# Fitting a minibinder to the surface of YgiN

The target is the quinol monooxygenase YgiN from Pelagibacterium, possibly a single domain of it. The site spans two helical stretches and their adjoining loops.

Target sequence: MILMTARYFIKDGHRDQVLADLSEMAEEIRKFEPGCVSYEVWGSNEHPNQFLLCEVYIDEPAADGHRRTAHFERIIAGRIVPKLERREREFFSKLIG

Starting minibinder, 92 residues: MKTLTKEELRELYHNSAYWKFLGKGAIKKLVKIMRKKGYEITKEEIKLLKKYKKAVEKLYKEYKKENPDKKISMSKFVMKNYAEVKAVLEKQ

Computed backbone of the complex, before any changes:
């Protein structure tokens, strides 16, 4: 199991649209990525334009394959990334649980 | 009950082919996951998924035969050859 975190720093005025795009992305993942065990989007309580995505994949190939999907290219790369100031990603291995 | 078009079934398999589903029982596990999500998977669709798996396995075996010195897993092969795998699946 691989956890990927993605922190999105969203341009002013784009928070609600990015959230809507991520909701659409989550439905595509549910339909087309059975290797994605969990896909969660968390809003920062201190920074309203920051989201933390917590994505759990069954293995590294499933996590790598996520970025090759048609829905990733269409939604993340094509619609969300232009609305971000930046994003930060980190990969984690489970130690307990 | 949710259904999948033939194109969607192909995309589902393509996005699954590079991970743990390359072994025996892989199609059963995929079907179980999708049914838990509320999708109807028919006997015809299961047969097509098995054809997809066989087609990808054949492509990988041909690659290994032509490249005996390369150590590459089927998972990495599918990922590095995503477009060729897609084309093979579209012929099924």
């Amino acid at each position: 199991m691989i956890l990927m975190t993605a922190r999105y720093f969203i341009k002013d005025g784009h928070r609600d649209q990015v959230l809507a795009d991520l909701s659409e992305m989550a439905e595509e993942i549910r339909k087309f990525e059975p290797g994605c065990v969990s896909y969660e989007v968390w809003g920062s309580n201190e920074h309203p334009n920051q989201f933390l995505l917590c994505e759990v994949y069954i293995d590294e190939p499933a996590a790598d394959g996520h970025r090759r999907t048609a829905h990733f290219e269409r939604i993340i790369a094509g619609r969300i990334v232009p609305k971000l100031e930046r994003r930060e990603r980190e990969f984690f291995s489970k130690l307990i649980g | 009950m949710k259904t999948l078009t033939k194109e969607e079934l192909r995309e589902l398999y393509h996005n699954s082919a590079y991970w743990k589903f390359l072994g025996k029982g892989a199609i059963k596990k995929l079907v179980k996951i999708m049914r838990k999500k509320g999708y109807e998977i028919t006997k015809e669709e299961i047969k097509l998924l098995k054809k997809y798996k066989k087609a990808v396995e054949k492509l990988y075996k041909e690659y290994k035969k032509e490249n005996p010195d390369k150590k590459i897993s089927m998972s990495k092969f599918v990922m590095k050859n995503y477009a060729e795998v897609k084309a093979v699946l579209e012929k099924q």

On one side of the site, the target's R30, K31 and F32 end a helix that runs into a loop around P34. On the other, its I58 and D59 lead into a helix bearing P61 through R68. Every structure and change in binding here is computed, not measured. Each candidate is built on, and compared with, the incumbent, the best design so far.

## Around the target's K31 and F32

The first candidate, E11T, shortens a glutamate in binder helix 1 that lies against target F32. Given this mutation, the binder is predicted to bind worse, so the start remains the incumbent. The variant cannot be placed reliably, but threonine may be too short to reach the ring.

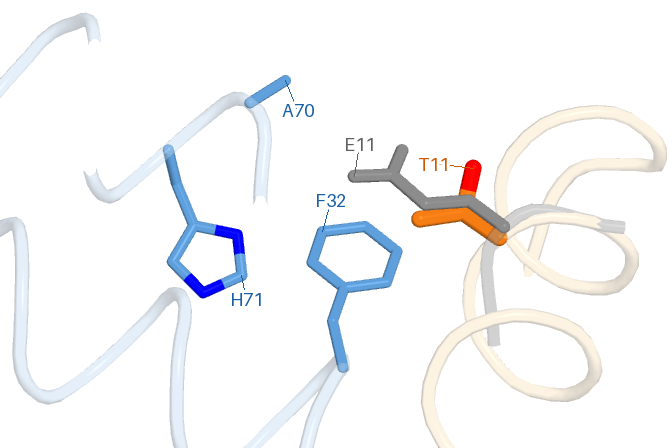
E11T near target F32, A70 and H71, with the old side chain gray, the new one orange and target residues blue. In every panel, a dashed line is a polar contact in that particular model; the discussion ignores those that don't recur across predictions.

Next door, binder L12 rests on target F32 and P34. L12D is predicted to be strongly unfavorable for binding and is dropped. No trustworthy pose emerges; a carboxylate probably pays dearly for shedding water against these nonpolar rings.

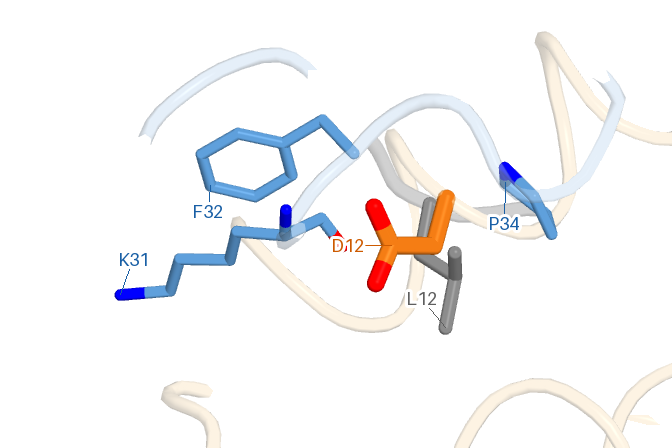
L12D laid onto the earlier design's pose, with target K31, F32 and P34.

S16Y, K20Y and Y39D come together. Binder S16, in helix 1, grazes target P34; in the binder's loops, K20 grazes target D59 and Y39 leans on target K31. Their computed effect on binding is a large reduction, and none is kept. Without a dependable pose, added bulk and lost packing are both possible causes.

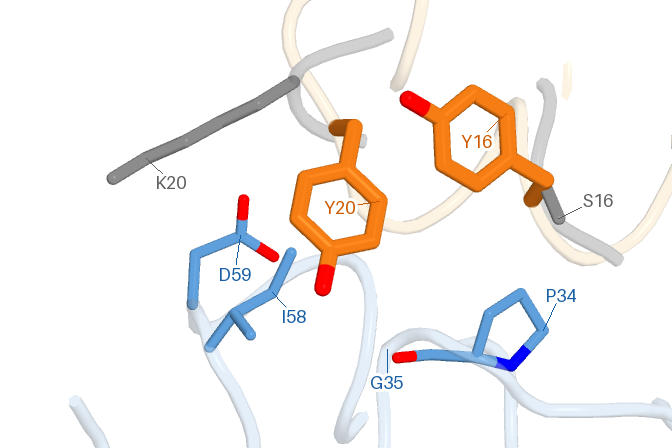
K20Y and S16Y laid onto the earlier design's pose, with target P34, G35, I58 and D59.

Another candidate combines L4Q, E11F and M79Q. The binder's loop residue L4 touches target K31, E11 touches target F32, and M79, in helix 4, covers target P61, D64 and R68. When this set is modeled, the complex is greatly destabilized, and the start stands. The pose is uncertain. Making two hydrophobic contacts polar could be costly, though the mutations cannot be judged separately.

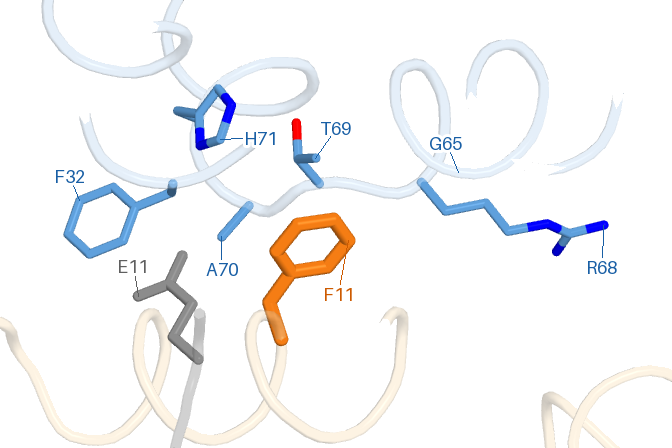
E11F among target F32, G65, R68, T69, A70 and H71.

L4Y alone replaces the leucine lying on target K31. This variant's predicted grip is far tighter than before, and it becomes the incumbent. The tyrosine keeps the packing and hydrogen-bonds to that lysine's backbone. The pairing plausibly anchors the binder's N-terminal loop, outweighing the hydrogen bonds that binder Y18 and K37 lose to the backbone of target G65 and R30.

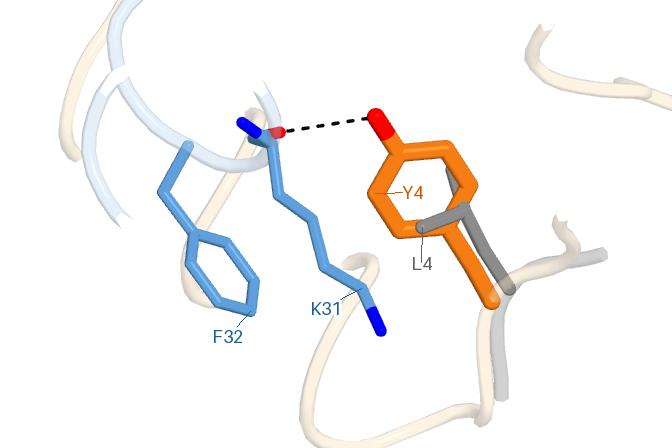
L4Y beside target K31 and F32.

## The loop facing I58 and D59, and its flanking helices

W19G strips the side chain from a binder loop tryptophan that covers target P34, G35 and I58. In the modeled complex, the variant binds more favorably than the incumbent and replaces it. Glycine only brushes target D59 and P61, but binder F21 now meets target P34, binder Y4 reaches target F32, and binder K37 regains its hydrogen bond to target R30. Removing the indole may let these residues settle closer.

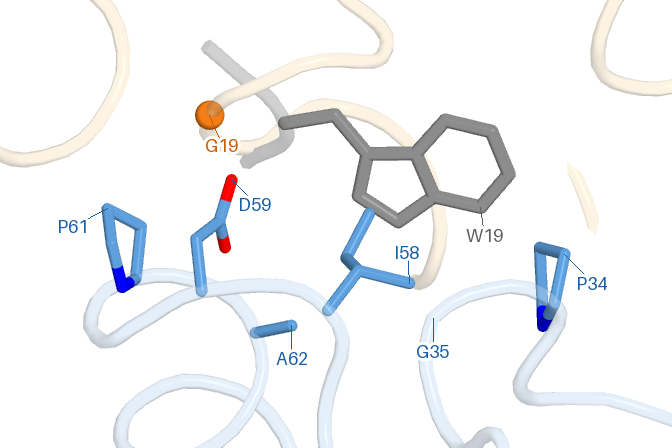
W19G with target P34, G35, I58, D59, P61 and A62.

The adjacent binder K20 now lies against target D59 and hydrogen-bonds to it through its own backbone. Given K20R, the binder is expected to bind about as well, so lysine stays. Arginine rests on target I58 instead, apparently an even trade.

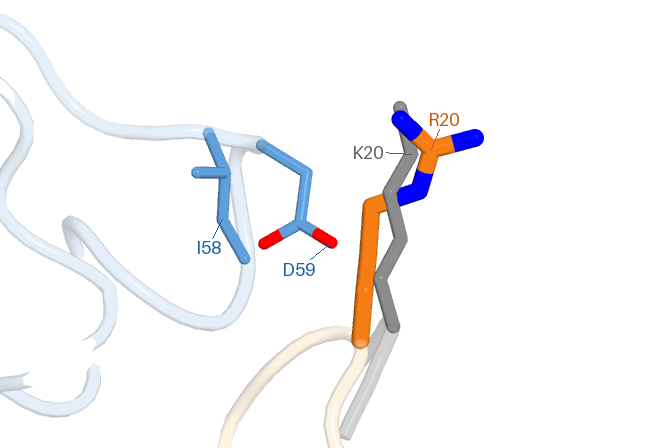
K20R beside target I58 and D59.

Back in helix 1, E11K reverses the charge of the glutamate touching target F32. The mutation is predicted to be roughly neutral and is not kept. Lysine still touches the ring, while elsewhere some packing is gained and binder N15 loses a hydrogen bond. Taken with E11T, this suggests that length matters more than charge here.

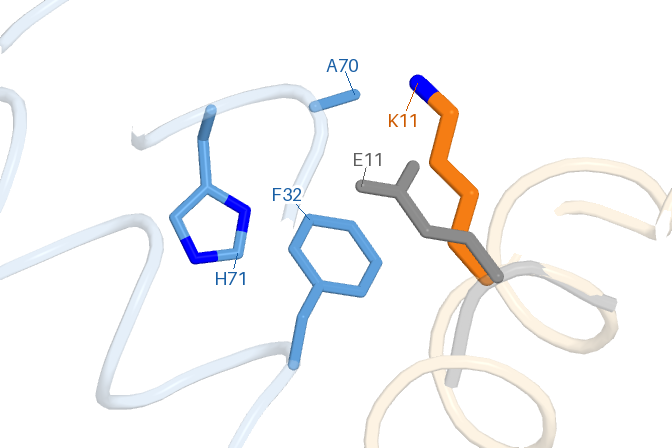
E11K near target F32, A70 and H71.

In binder helix 2, I33Y enlarges a side chain that sits on target P34. Its computed effect on binding is a reduction, so isoleucine stays. Tyrosine still meets the proline, and contacts form around target D59, P61 and A62, but binder F21 leaves target I58 and binder M34 leaves the proline. The larger ring may displace its neighbors.

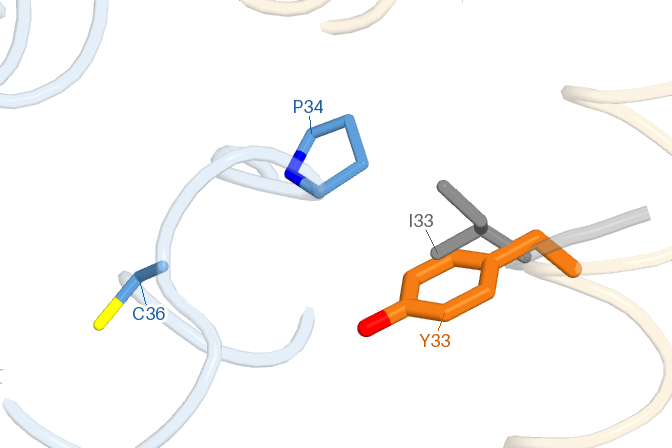
I33Y against target P34 and C36.

## The target's P34 loop and the helix end before it

E8I, K20E and L30K are tested as a group. Binder E8, in helix 1, forms a salt bridge with target K31 and touches F32. Binder K20 contacts target D59, and binder L30, in helix 2, rests on target P34. Once these are modeled, the complex is severely destabilized, and the incumbent holds. No reliable pose results. A lost salt bridge, an acid facing an aspartate and a charge against proline could each contribute.

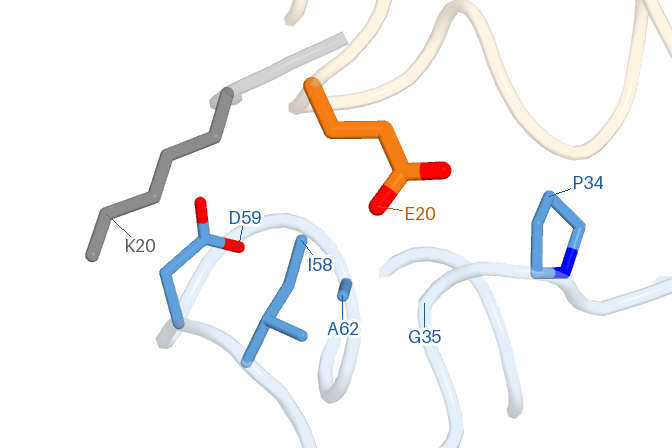
K20E laid onto the earlier design's pose, with target P34, G35, I58, D59 and A62.

F21L, K37R and Y82R also come as a group. The binder's loop residue F21 covers target P34, G35 and I58; its K37, in helix 2, touches and hydrogen-bonds to target R30; and its Y82, in helix 5, skims target R68. The predicted grip is tighter than before, and all three are carried forward.

Binder L21 keeps hold of target P34 and I58. Binder R37 hydrogen-bonds to the backbone of target R30, E33, P34 and C36, despite the like charge of R30 nearby, and binder R82 lies along target R68 and bonds to its backbone. Arginine suits the exposed carbonyls at helix ends, which may explain the gain, but no mutation can be credited alone.

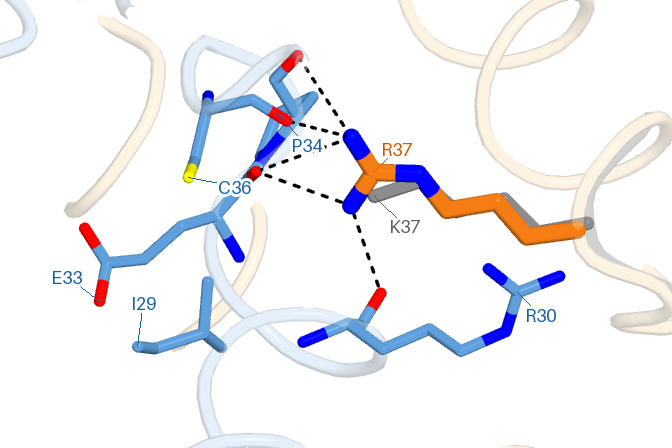
K37R with target I29, R30, E33, P34 and C36.

S16I puts a branched, nonpolar side chain in place of the helix 1 serine, which now sits against target P34. In the computed complex, the variant binds less favorably than the incumbent and is set aside. Isoleucine keeps the contact, but binder K20 and R37 lose hydrogen bonds to target I58 and P34 respectively, and binder Y18 leaves target A62. Space here is probably limited.

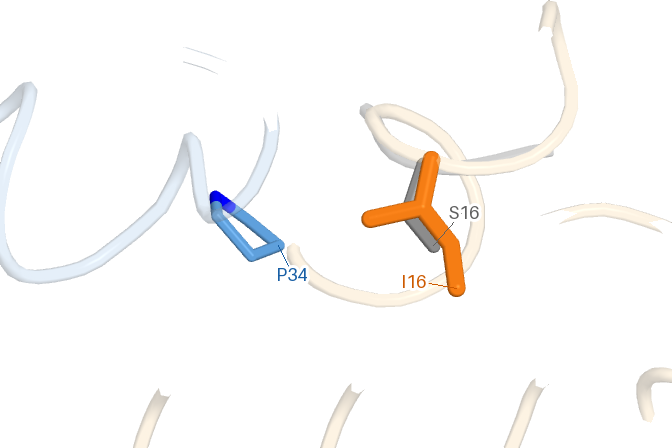
S16I against target P34.

In helix 2, binder M34 lies across target K31 and P34. Given M34Y, the binder is predicted to bind worse, so methionine stays. Tyrosine retains that packing and adds hydrogen bonds to the backbone of target R30, K31 and E33, while binder R82 loses its bond to target R68. The contacts do not readily explain the result, though the ring's bulk might shift the binder.

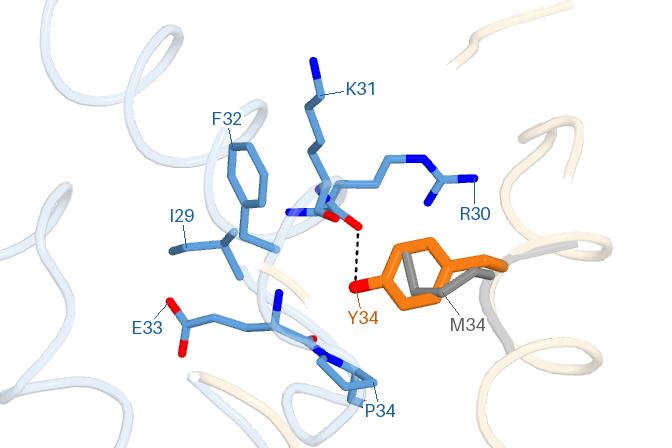
M34Y beside the target stretch from I29 to P34.

M34E replaces the same methionine with an acid. It is predicted to be highly unfavorable for binding and is dropped. Glutamate scarcely reaches target K31 and P34, and among other shifts binder Y4 comes off target F32. A carboxylate likely fits poorly beside a proline and backbone carbonyls, to which it cannot donate hydrogen bonds.

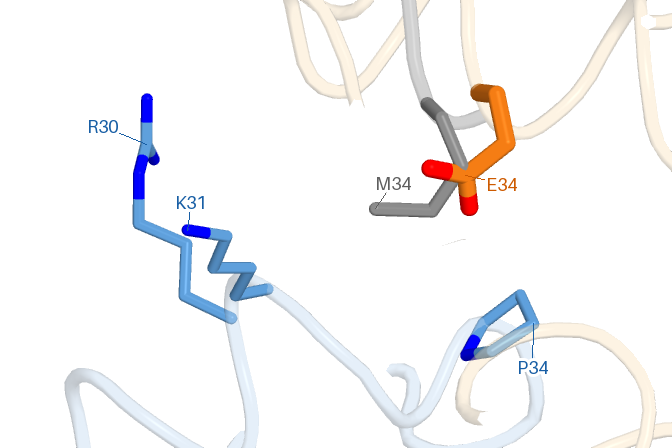
M34E near target R30, K31 and P34.

E8F swaps in an aromatic ring for the helix 1 glutamate that touches target K31 and F32 and pairs with the lysine's charge. Its modeled effect on binding is a large reduction, and glutamate stays. Phenylalanine touches both residues, but the salt bridge is gone and binder Y4 loses its hold on target K31. The glutamate may help position that lysine for the tyrosine.

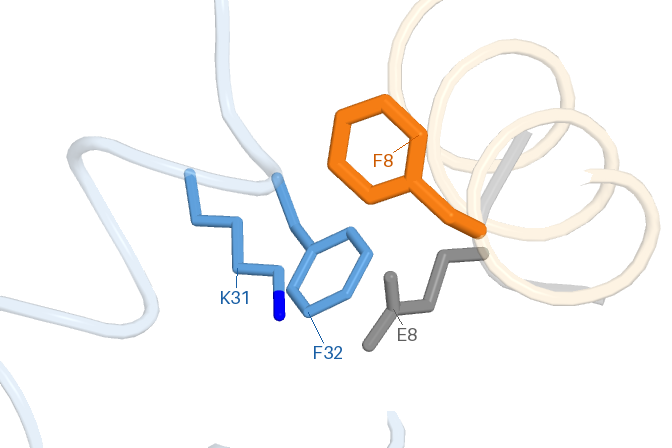
E8F beside target K31 and F32.

M34Q puts a neutral amide in place of the methionine spanning target K31 and P34. When it is modeled, the complex is essentially unaffected, and the incumbent stands. Glutamine touches target P34 and hydrogen-bonds to the backbone of R30 and K31, while binder R37 gives up some hydrogen bonding. Being slimmer than tyrosine and, unlike glutamate, a hydrogen-bond donor may be why it is tolerated.

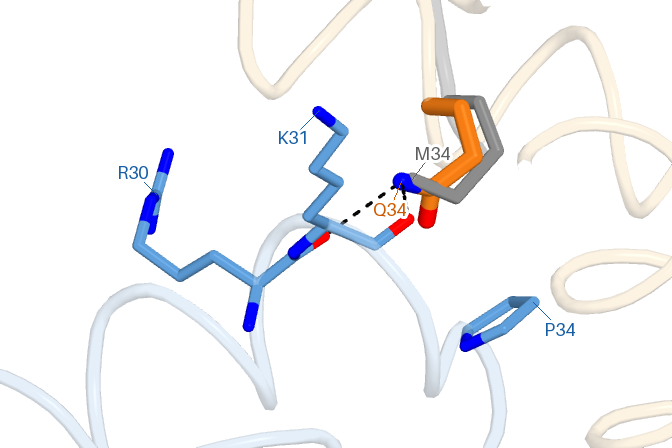
M34Q near target R30, K31 and P34.

## The interface as a whole

The best design carries L4Y, W19G, F21L, K37R and Y82R. It is predicted to bind far better than the start, and its interface is modeled with confidence.

Final sequence: MKTYTKEELRELYHNSAYGKLLGKGAIKKLVKIMRKRGYEITKEEIKLLKKYKKAVEKLYKEYKKENPDKKISMSKFVMKNRAEVKAVLEKQ

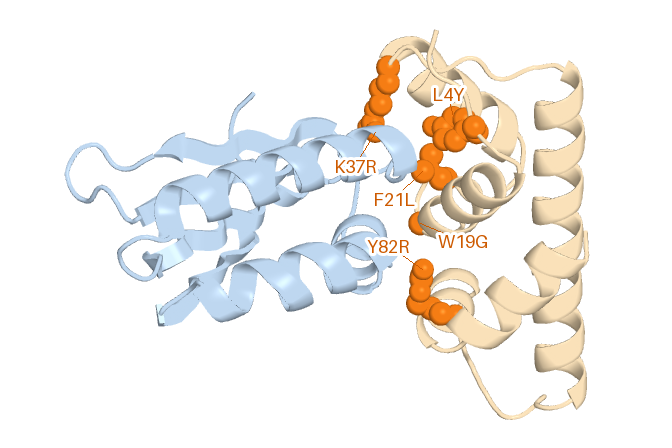
The final complex, with the target pale blue, the binder pale orange and side chains that differ from the start as orange spheres.

The predictions favor a binder that closes around target K31, F32 and P34. On the binder, that means tyrosine at position 4 for packing and hydrogen bonding, glutamate at 8 for the salt bridge, and a long side chain of either charge at 11. Around the proline, they favor aliphatic residues at 12, 21, 30 and 33, a small one at 16, and a flexible, uncharged methionine or glutamine at 34. Glycine is preferred to tryptophan at 19.

Binder Y18, K20 and M79 cover the target's other flank, from I58 to R68. Arginines at binder 37 and 82 engage the target's backbone, though they were tested only together with F21L. The predictions argue against acids at binder 12 and 34, a phenylalanine in place of the salt bridge at 8, and extra bulk at 16, 33 or 34, even when it brings new hydrogen bonds.